# A Nanobody at the Strand and Helix of an N-Acetyltransferase

A tryptophan, set in a helix beside a β-strand, was the bulkiest landmark of the site examined here. The target was a bacterial N-acetyltransferase, and the binder a nanobody of 116 residues. All structures and binding effects described here were computed, not measured.

Target sequence: MAGSDPWVTLGRTFAQSLAIMQDPAREVFLAMVDGERVGFVVLWMAGPFSGYLQSLCLAPAWRGRGIGGAVLALAEAWVFERSPNVFLCVSSFNPDARRLYERAGYTLVGELPEFMVAGHSEYLFRKTRGPLSSVQG

Starting nanobody: QVQLVESGGGLVRTGGSLRLSCAASGSINDDYWVKWYRQAPGLQREWIATIGPRGVSLYASSVEGRFTGSRENEETVYLYLNNLEPEDTAVYYCEVVYMETLESYWGQGTQVTVSS

This is the structural model for those sequences.
């Protein structure tokens, strides 16, 4: 896990990433391909940004193979059964992730200068199935 | 309309393994997700896995490392249950979801009983 580029670039260590995975206030899913552990997803399903994709992390050996898009689609399906929005942030230094999310139908909501890392912006994106009021149930 | 039949359940000792299958009456190709749930007596149904296209799957933390799903072909998906414990005793269900519309179909369930 320590070799995952998003964790290192975001200023997090493996131990910090593991502690986030153990936080009981979020949903953590293990991503696998053909019986091999390839990564994980962390979601927050509470608060005004319910459906927040905090992390989608793949081990380096599995990147660039279309697996990220497939994992994202499964996580979105899980969220959309429970809430109408998926929110996420993309760091300004991670254009590959931005392309992934744009291809997956996410649209830019705004920019958060220096939100996570000094000297870099986080871009807030959203994918939606409709207004919150129409899908509360 | 797709009909689903789960099978492969049964009685197994602690530490044992089972292979559950979800068989569809029609094609459940890469445009579908196959989800697995379980329900123990007196408890709410629990999502445990989603099997997607290209061998990609997501798993709940409660079954991490012990359960593995795979798509065998366009009609059959398996769920391998390993290192079973008495707490895994439940009726296991599959649900097939068409990704474009979220229309879903459910099986009737297969009983898994894990004895000490």
């Amino acid at each position: 896990m320590a070799g995952s580029d998003p964790w290192v670039t975001l200023g997090r260590t493996f131990a910090q990433s593991l502690a986030i995975m153990q936080d009981p206030a979020r949903e953590v899913f293990l991503a696998m391909v053909d019986g091999e552990r390839v990564g994980f997803v962390v979601l927050w399903m509470a608060g005004p940004f319910s459906g927040y994709l905090q992390s989608l992390c793949l081990a380096p050996a599995w990147r660039g193979r279309g697996i990220g898009g497939a994992v994202l689609a499964l996580a979105e399906a899980w969220v959309f059964e429970r809430s109408p929005n998926v929110f996420l942030c993309v760091s300004s230094f991670n254009p590959d992730a931005r392309r992934l999310y744009e291809r997956a139908g996410y649209t830019l909501v705004g920019e958060l200068p220096e939100f996570m890392v000094a000297g870099h912006s986080e871009y807030l994106f959203r994918k939606t199935r409709g207004p919150l009021s129409s899908v509360q149930g | 309309q797709v009909q689903l039949v789960e099978s492969g359940g049964g009685l197994v000792r602690t530490g044992g393994s089972l292979r559950l299958s979800c068989a569809a009456s029609g094609s459940i190709n890469d445009d579908y997700w196959v989800k697995w749930y379980r329900q123990a007596p007196g408890l709410q149904r629990e999502w445990i896995a989603t099997i997607g296209p290209r061998g990609v799957s997501l798993y709940a933390s409660s079954v991490e490392g012990r359960f593995t799903g795979s798509r065998e072909n366009e009609e059959t998906v398996y769920l391998y249950l390993n290192n079973l414990e008495p707490e895994d005793t439940a009726v296991y269900y599959c649900e097939v979801v068409y990704m474009e519309t979220l229309e879903s179909y459910w099986g009737q369930g297969t009983q898994v009983t894990v004895s000490s």

Residues are numbered sequentially along each chain, without an antibody numbering scheme. In the starting model, the binder's W47 lay against that tryptophan, the target's W78. The binder's CDR2 loop ran along the target strand, making backbone hydrogen bonds to L30 and M32 and to the loop residue D34. The binder's W33, V56 and L58 met the hydrophobic helix face around L74, while its K35 and E64 formed salt bridges with the target's E81 and R37, respectively.

Each variant was built on the best design up to that point, called the working design, and compared with it. Edits always refer to binder residues.

## CDR2 and the strand edge

With Y59→S in place, the binder was predicted to bind the target better. The CDR2 tyrosine had rested against the target's M32 and made a backbone hydrogen bond to L30. Serine kept the bond and gave up the packing. Elsewhere, the binder's T50 reached the target's L74, its S61 bonded to the backbone of V28, and its T68 met G35. The smaller side chain may have let the nanobody settle differently along the strand. This variant became the working design.

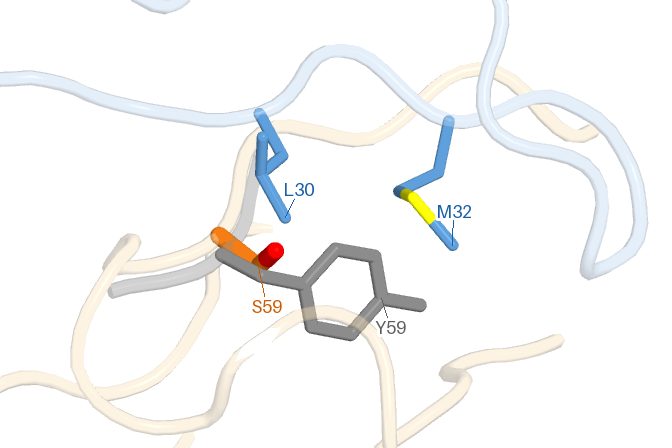
Y59→S beside the target's L30 and M32, with the old side chain in gray, the new one in orange and target residues in blue. Dashes in these pictures mark polar contacts in a single prediction; some don't hold up in repeat predictions, and the text doesn't count them.

On the introduction of G52→L, predicted affinity fell sharply. The CDR2 glycine had only grazed the target's L74, and with leucine the model could not place the binder reliably. Glycine takes up little room and permits unusual backbone angles, so leucine may have crowded the helix or distorted the loop.

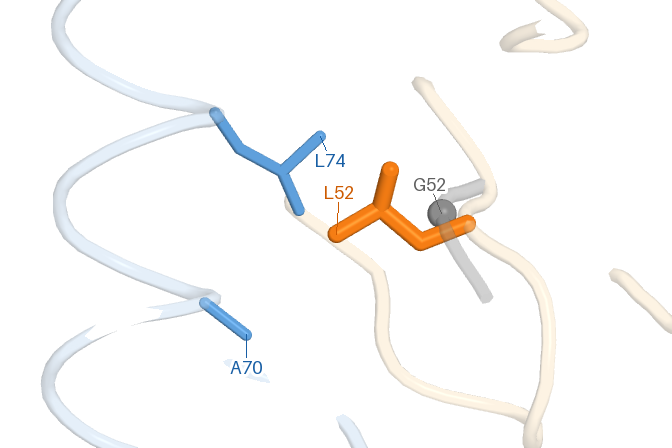
G52→L near the target's A70 and L74.

In the S57→K variant, the computed association was far weaker than in the working design. Serine had paired its backbone with that of the target's M32, whereas the lysine variant found no dependable binding position. Lysine has the same backbone groups, which suggests that its long, charged side chain was the difficulty.

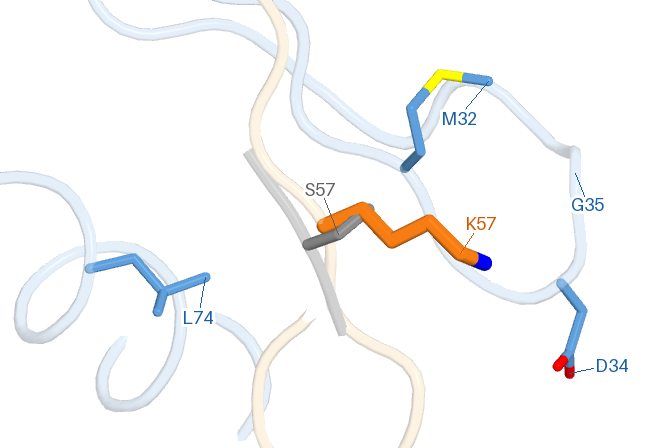
S57→K with the target's M32, D34, G35 and L74.

The joint effect of G55→T, S57→R, L58→W and S59→L was to reduce predicted binding greatly. The binder's G55, S57 and S59 had made the backbone bonds to the target's D34, M32 and L30, while L58 had nestled among F29, A31, L74 and A75. No convincing complex remained. Every edit added bulk to a closely fitted segment, and none could be blamed alone.

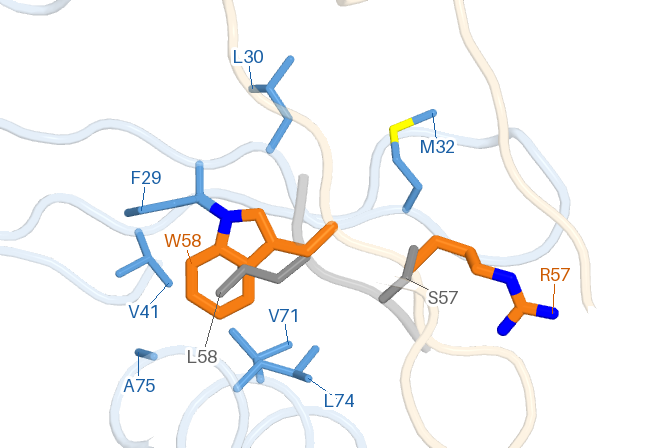
L58→W and S57→R among target residues including F29, M32, L74 and A75.

## CDR3 at the margin

With S104→G in place, the binder was expected to bind about as well as before. Neither residue at this CDR3 position made lasting contact with the target, so removing the hydroxyl-bearing side chain changed little at the interface. The working design kept its serine.

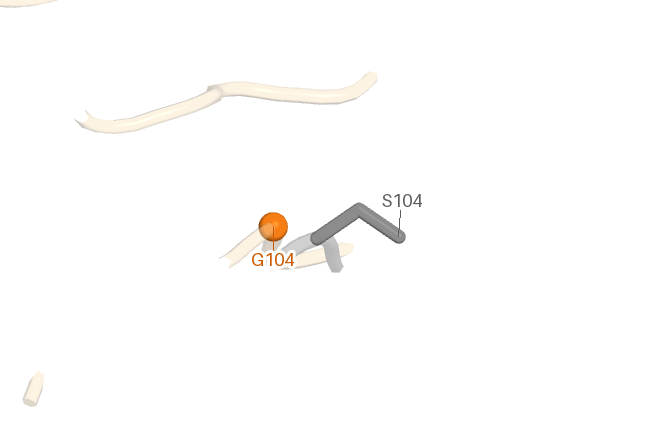
S104→G, with no target residue near enough to be drawn.

## Between strand and helix

After L58→S, predicted affinity dropped steeply. Leucine had bridged the target's strand, at F29 and A31, and its helix, at L74 and A75. With serine, the model no longer settled on a bound arrangement. A short polar side chain probably left this hydrophobic pocket unfilled, and because the edit came alone, the loss could be assigned to position 58.

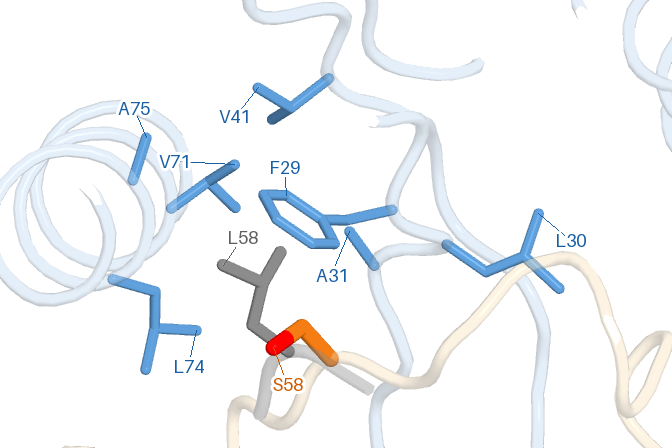
L58→S facing target residues including F29, A31, L74 and A75.

In the V56→Y variant, the modelled association was much weaker than in the working design. Valine had sat against A70 of the target helix. Tyrosine kept that contact and also reached V33 and I67, but the binder's L58 lost its contact with A31. The large ring may have prised its neighbour partly out of the pocket, at a cost that the extra packing did not repay.

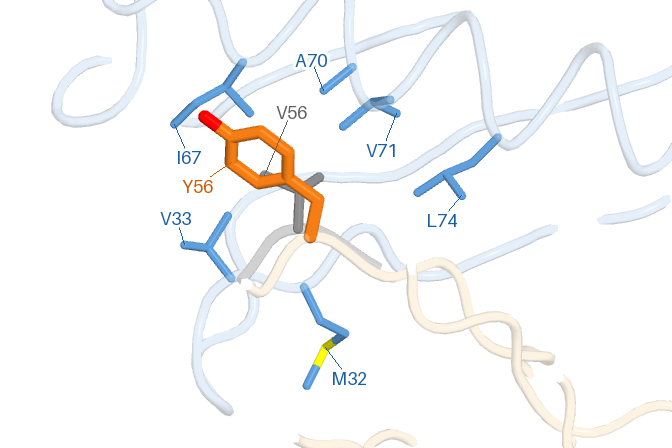
V56→Y with target residues including V33, I67 and A70.

## The helix face and its flanks

What W33→Y, G55→R, L58→M and S59→Y did together was reduce predicted binding. In CDR1, Y33 touched the target's L74 as well as A77, which tryptophan had already covered. R55 exchanged the backbone bond to the target's D34 for a salt bridge. M58 stayed in the pocket but missed A75, and Y59 regained M32 while losing the backbone bond to L30. The binder's R54 and V56 gained contacts around the start of the helix, and its S61 and T68 lost theirs. Poorer strand pairing or a looser pocket fit could have explained the decline, but the edits were not separated.

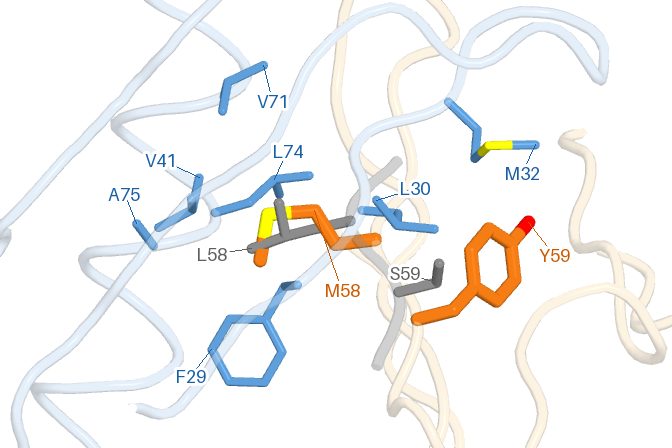
L58→M and S59→Y near target residues including F29, L30, M32 and L74.

With W33→F, G55→R, S57→T and S59→Y in place, predicted binding was about the same as in the working design. F33 spread across the target's A73, L74 and A77, and R55 again traded its backbone bond for a salt bridge to D34. T57 and Y59 preserved the backbone bonds to M32 and L30, although the binder's L58 slipped away from A75. The contacts of R54, V56, S61 and T68 shifted as in the previous variant. Keeping leucine and the strand pairing may have accounted for the milder result, but the set was not carried forward.

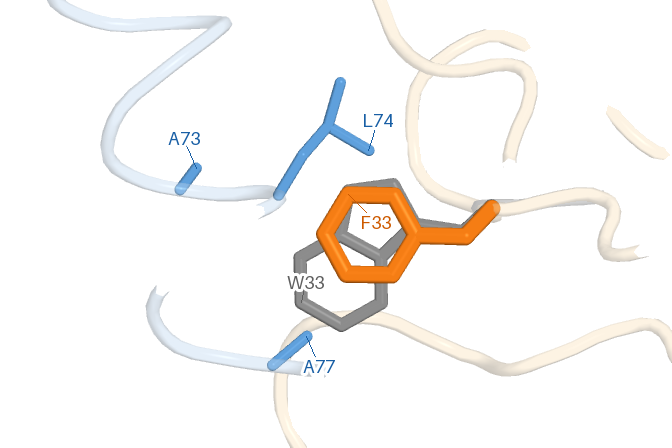
W33→F against the target's A73, L74 and A77.

On the introduction of K35→F, predicted affinity decreased. The CDR1 lysine had formed a salt bridge with the target's E81, which phenylalanine merely brushed. The binder's W33 gained contact with A73, and its T50 lost L74. Removing the positive charge probably deprived E81 of a partner, which may have mattered more because the binder's own E95 had lain near that glutamate in the starting model.

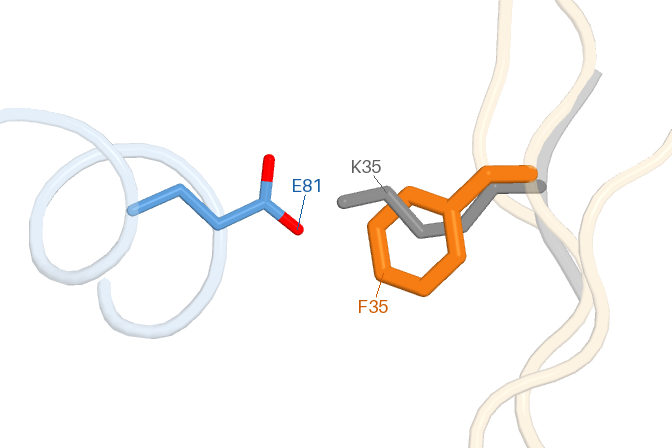
K35→F beside the target's E81.

## Backbone pairing and the surrounding loops

In the S57→G variant, the computed association was about as strong as in the working design, which stayed unchanged. Glycine made the same backbone bond to the target's M32 as serine had. Read alongside the lysine and threonine variants, this suggested that position 57 contributed through its main chain and suited a small residue.

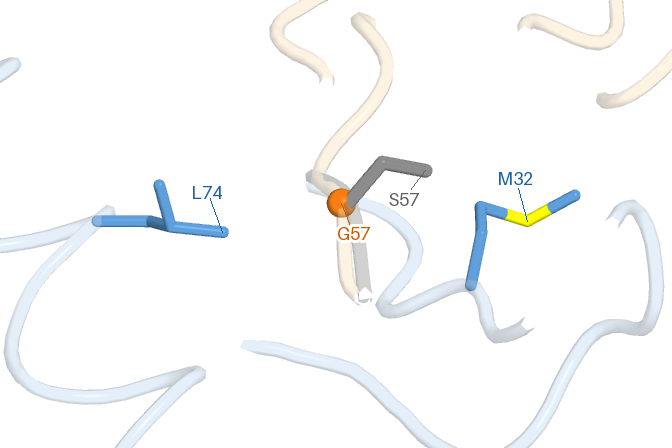
S57→G near the target's M32 and L74.

The combined effect of R54→S, S57→R, L58→R and L102→R was a large loss of predicted binding. The binder's R54 had only skimmed the target's G66 and A70, and its L102 had skimmed R129, but S57 and L58 had supplied strand pairing and pocket packing. The variant could not be positioned with confidence. Arginine was a plausible misfit at both 57 and 58, though neither edit was tested alone.

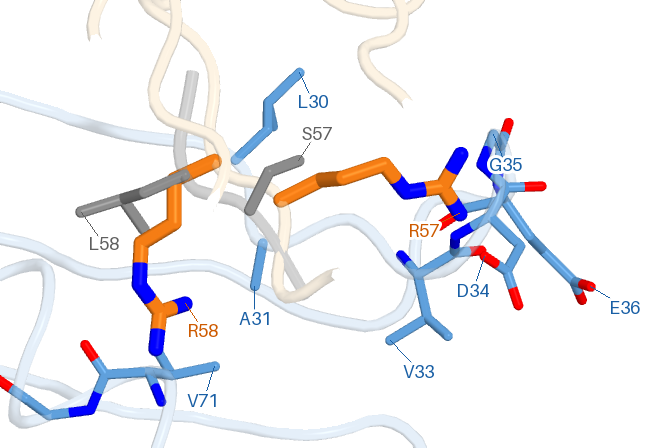
L58→R and S57→R, laid onto the working design's pose, with target residues including L30, A31, D34 and V71.

With W33→I, Y98→R, M99→L and L102→R in place, the binder was expected to bind much as before. I33 only grazed the target's L74 and A77, where tryptophan had pressed against A77. In CDR3, position 98 remained out of steady contact, L99 came lightly against A77, and R102 brought a positive charge near the target's R129. The binder's T50 lost L74. The contacts did not explain why these apparent drawbacks cost so little, and the edits were set aside.

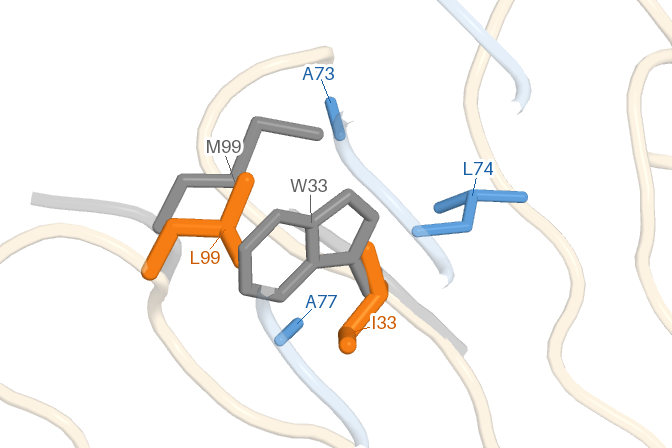
W33→I and M99→L along the target's A73, L74 and A77.

After W33→I, G55→F, S59→Y and Y98→R, predicted affinity increased. I33 again touched the helix only lightly. F55 gave up the backbone bond to the target's D34 and brushed M32, V33 and D34, while R98, like the tyrosine before it, had no steady partner. The restored Y59 kept the bond to L30 and lay against M32.

Elsewhere, the binder's V56 gained the target's V71, its E64 gained L30, and its M99 gained A73. Its L58 lost A75, and the contacts of S61 and T68 disappeared. A small reseating of the whole interface may have produced the improvement, but no single edit could be credited. This variant became the working design.

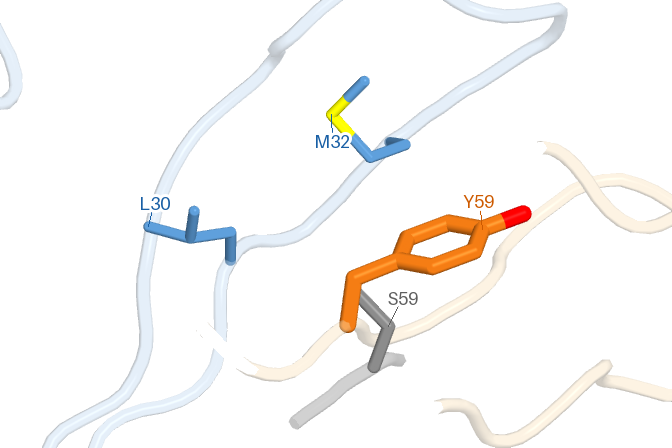
S59→Y beside the target's L30 and M32.

## The pocket at F29 and L74

In the L58→S variant of this new working design, the predicted association was far weaker. Serine hydrogen-bonded to the backbone of the target's L30, but leucine's packing against F29, A31 and L74 was gone. The binder's Y59 lost its own bond to L30, its E64 lost contact with that residue, and its L102 left E81. New contacts from the binder's P53 and R54 near the start of the helix evidently could not replace a filled pocket.

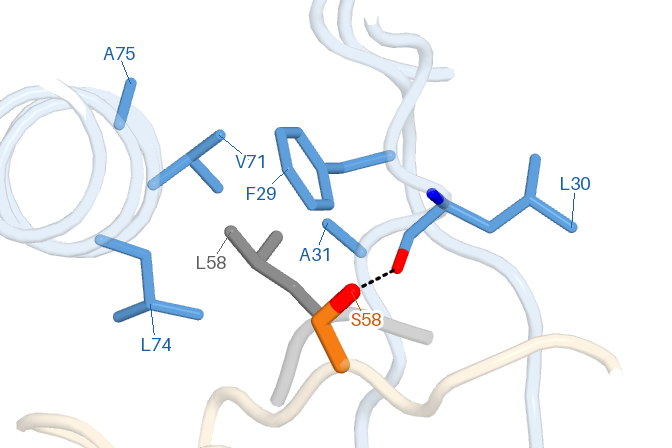
L58→S with target residues including F29, L30, A31 and L74.

What L58→F did was lower predicted binding, though less severely than serine had. Phenylalanine kept leucine's contacts with the target's F29, A31 and L74 and extended to V41, V71 and A75, while the binder's V56 gained L74. The longer reach did not explain the decline. One possibility was that the rigid ring fitted the pocket with more strain than leucine.

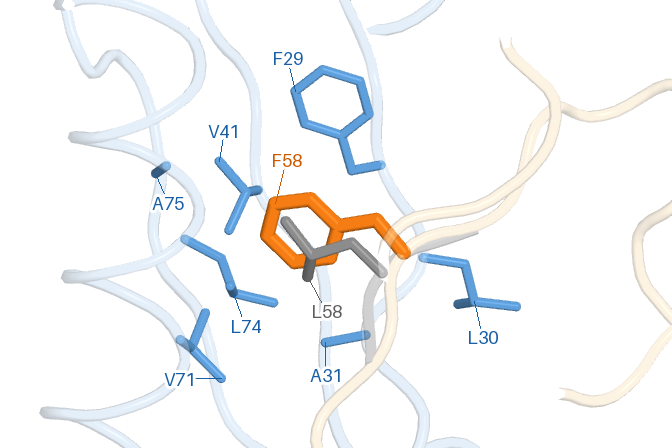
L58→F among target residues including F29, V41, V71, L74 and A75.

With I33→L, K35→N, F55→M and L58→Q in place, the binder was predicted to bind far worse, and no trustworthy complex emerged. The binder's I33 and F55 had made only light contacts. Its K35, however, had paired with the target's E81, despite the nearby positive R82, and its L58 had filled the pocket. Losing that charge and placing a polar amide among hydrophobic residues were the likeliest causes, although their shares could not be separated.

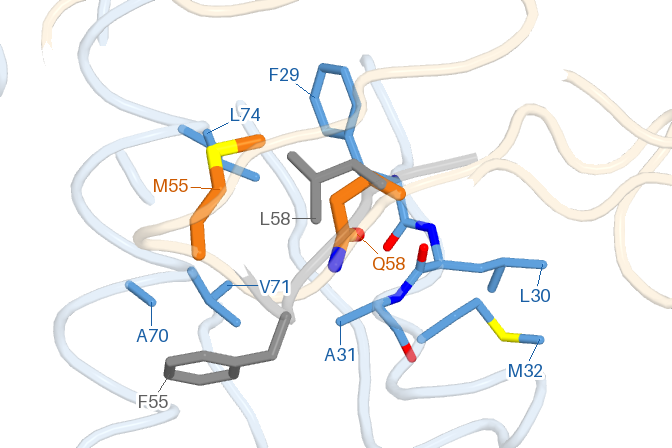
L58→Q and F55→M, laid onto the working design's pose, with target residues including F29, A31, M32 and L74.

## What the target asked of a binder

The best design overall came from the W33→I, G55→F, S59→Y and Y98→R variant. Because position 59 had returned to tyrosine, it differed from the start only at I33, F55 and R98. It was predicted to bind far better than the starting nanobody, with moderate confidence in the modelled interface.

Final nanobody: QVQLVESGGGLVRTGGSLRLSCAASGSINDDYIVKWYRQAPGLQREWIATIGPRFVSLYASSVEGRFTGSRENEETVYLYLNNLEPEDTAVYYCEVVRMETLESYWGQGTQVTVSS

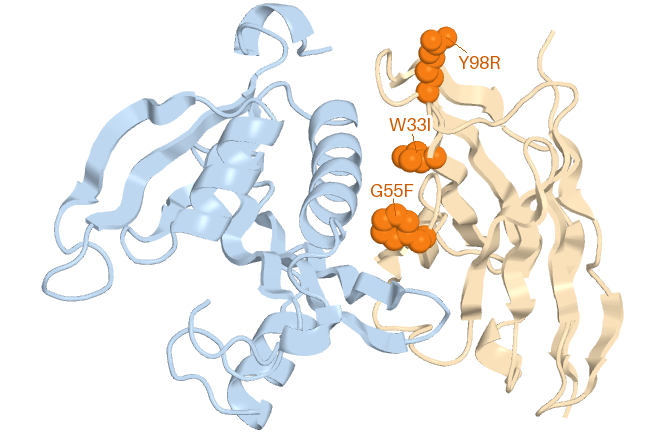
The whole final complex, with the target in pale blue, the binder in pale orange and the side chains that differ from the start as orange spheres.

The predictions favored a CDR2 paired with the target strand through the backbones of binder positions 57 and 59, with leucine at 58 filling the space among the target's F29, A31 and L74. They favored small residues around that anchor: glycine at 52, valine at 56, and serine or glycine at 57. Lysine at 35 suited the target's E81. The binder's W47, against F29 and W78, and its E64, paired with R37, also contributed contacts but were never varied.

Binder positions 33 and 55 accepted varied side chains when edited in combination, and 59 accommodated serine or tyrosine depending on context. The predictions disfavored polar or aromatic residues at 58, long charged ones at 57, added bulk at 52 or 56, and loss of the positive charge at 35.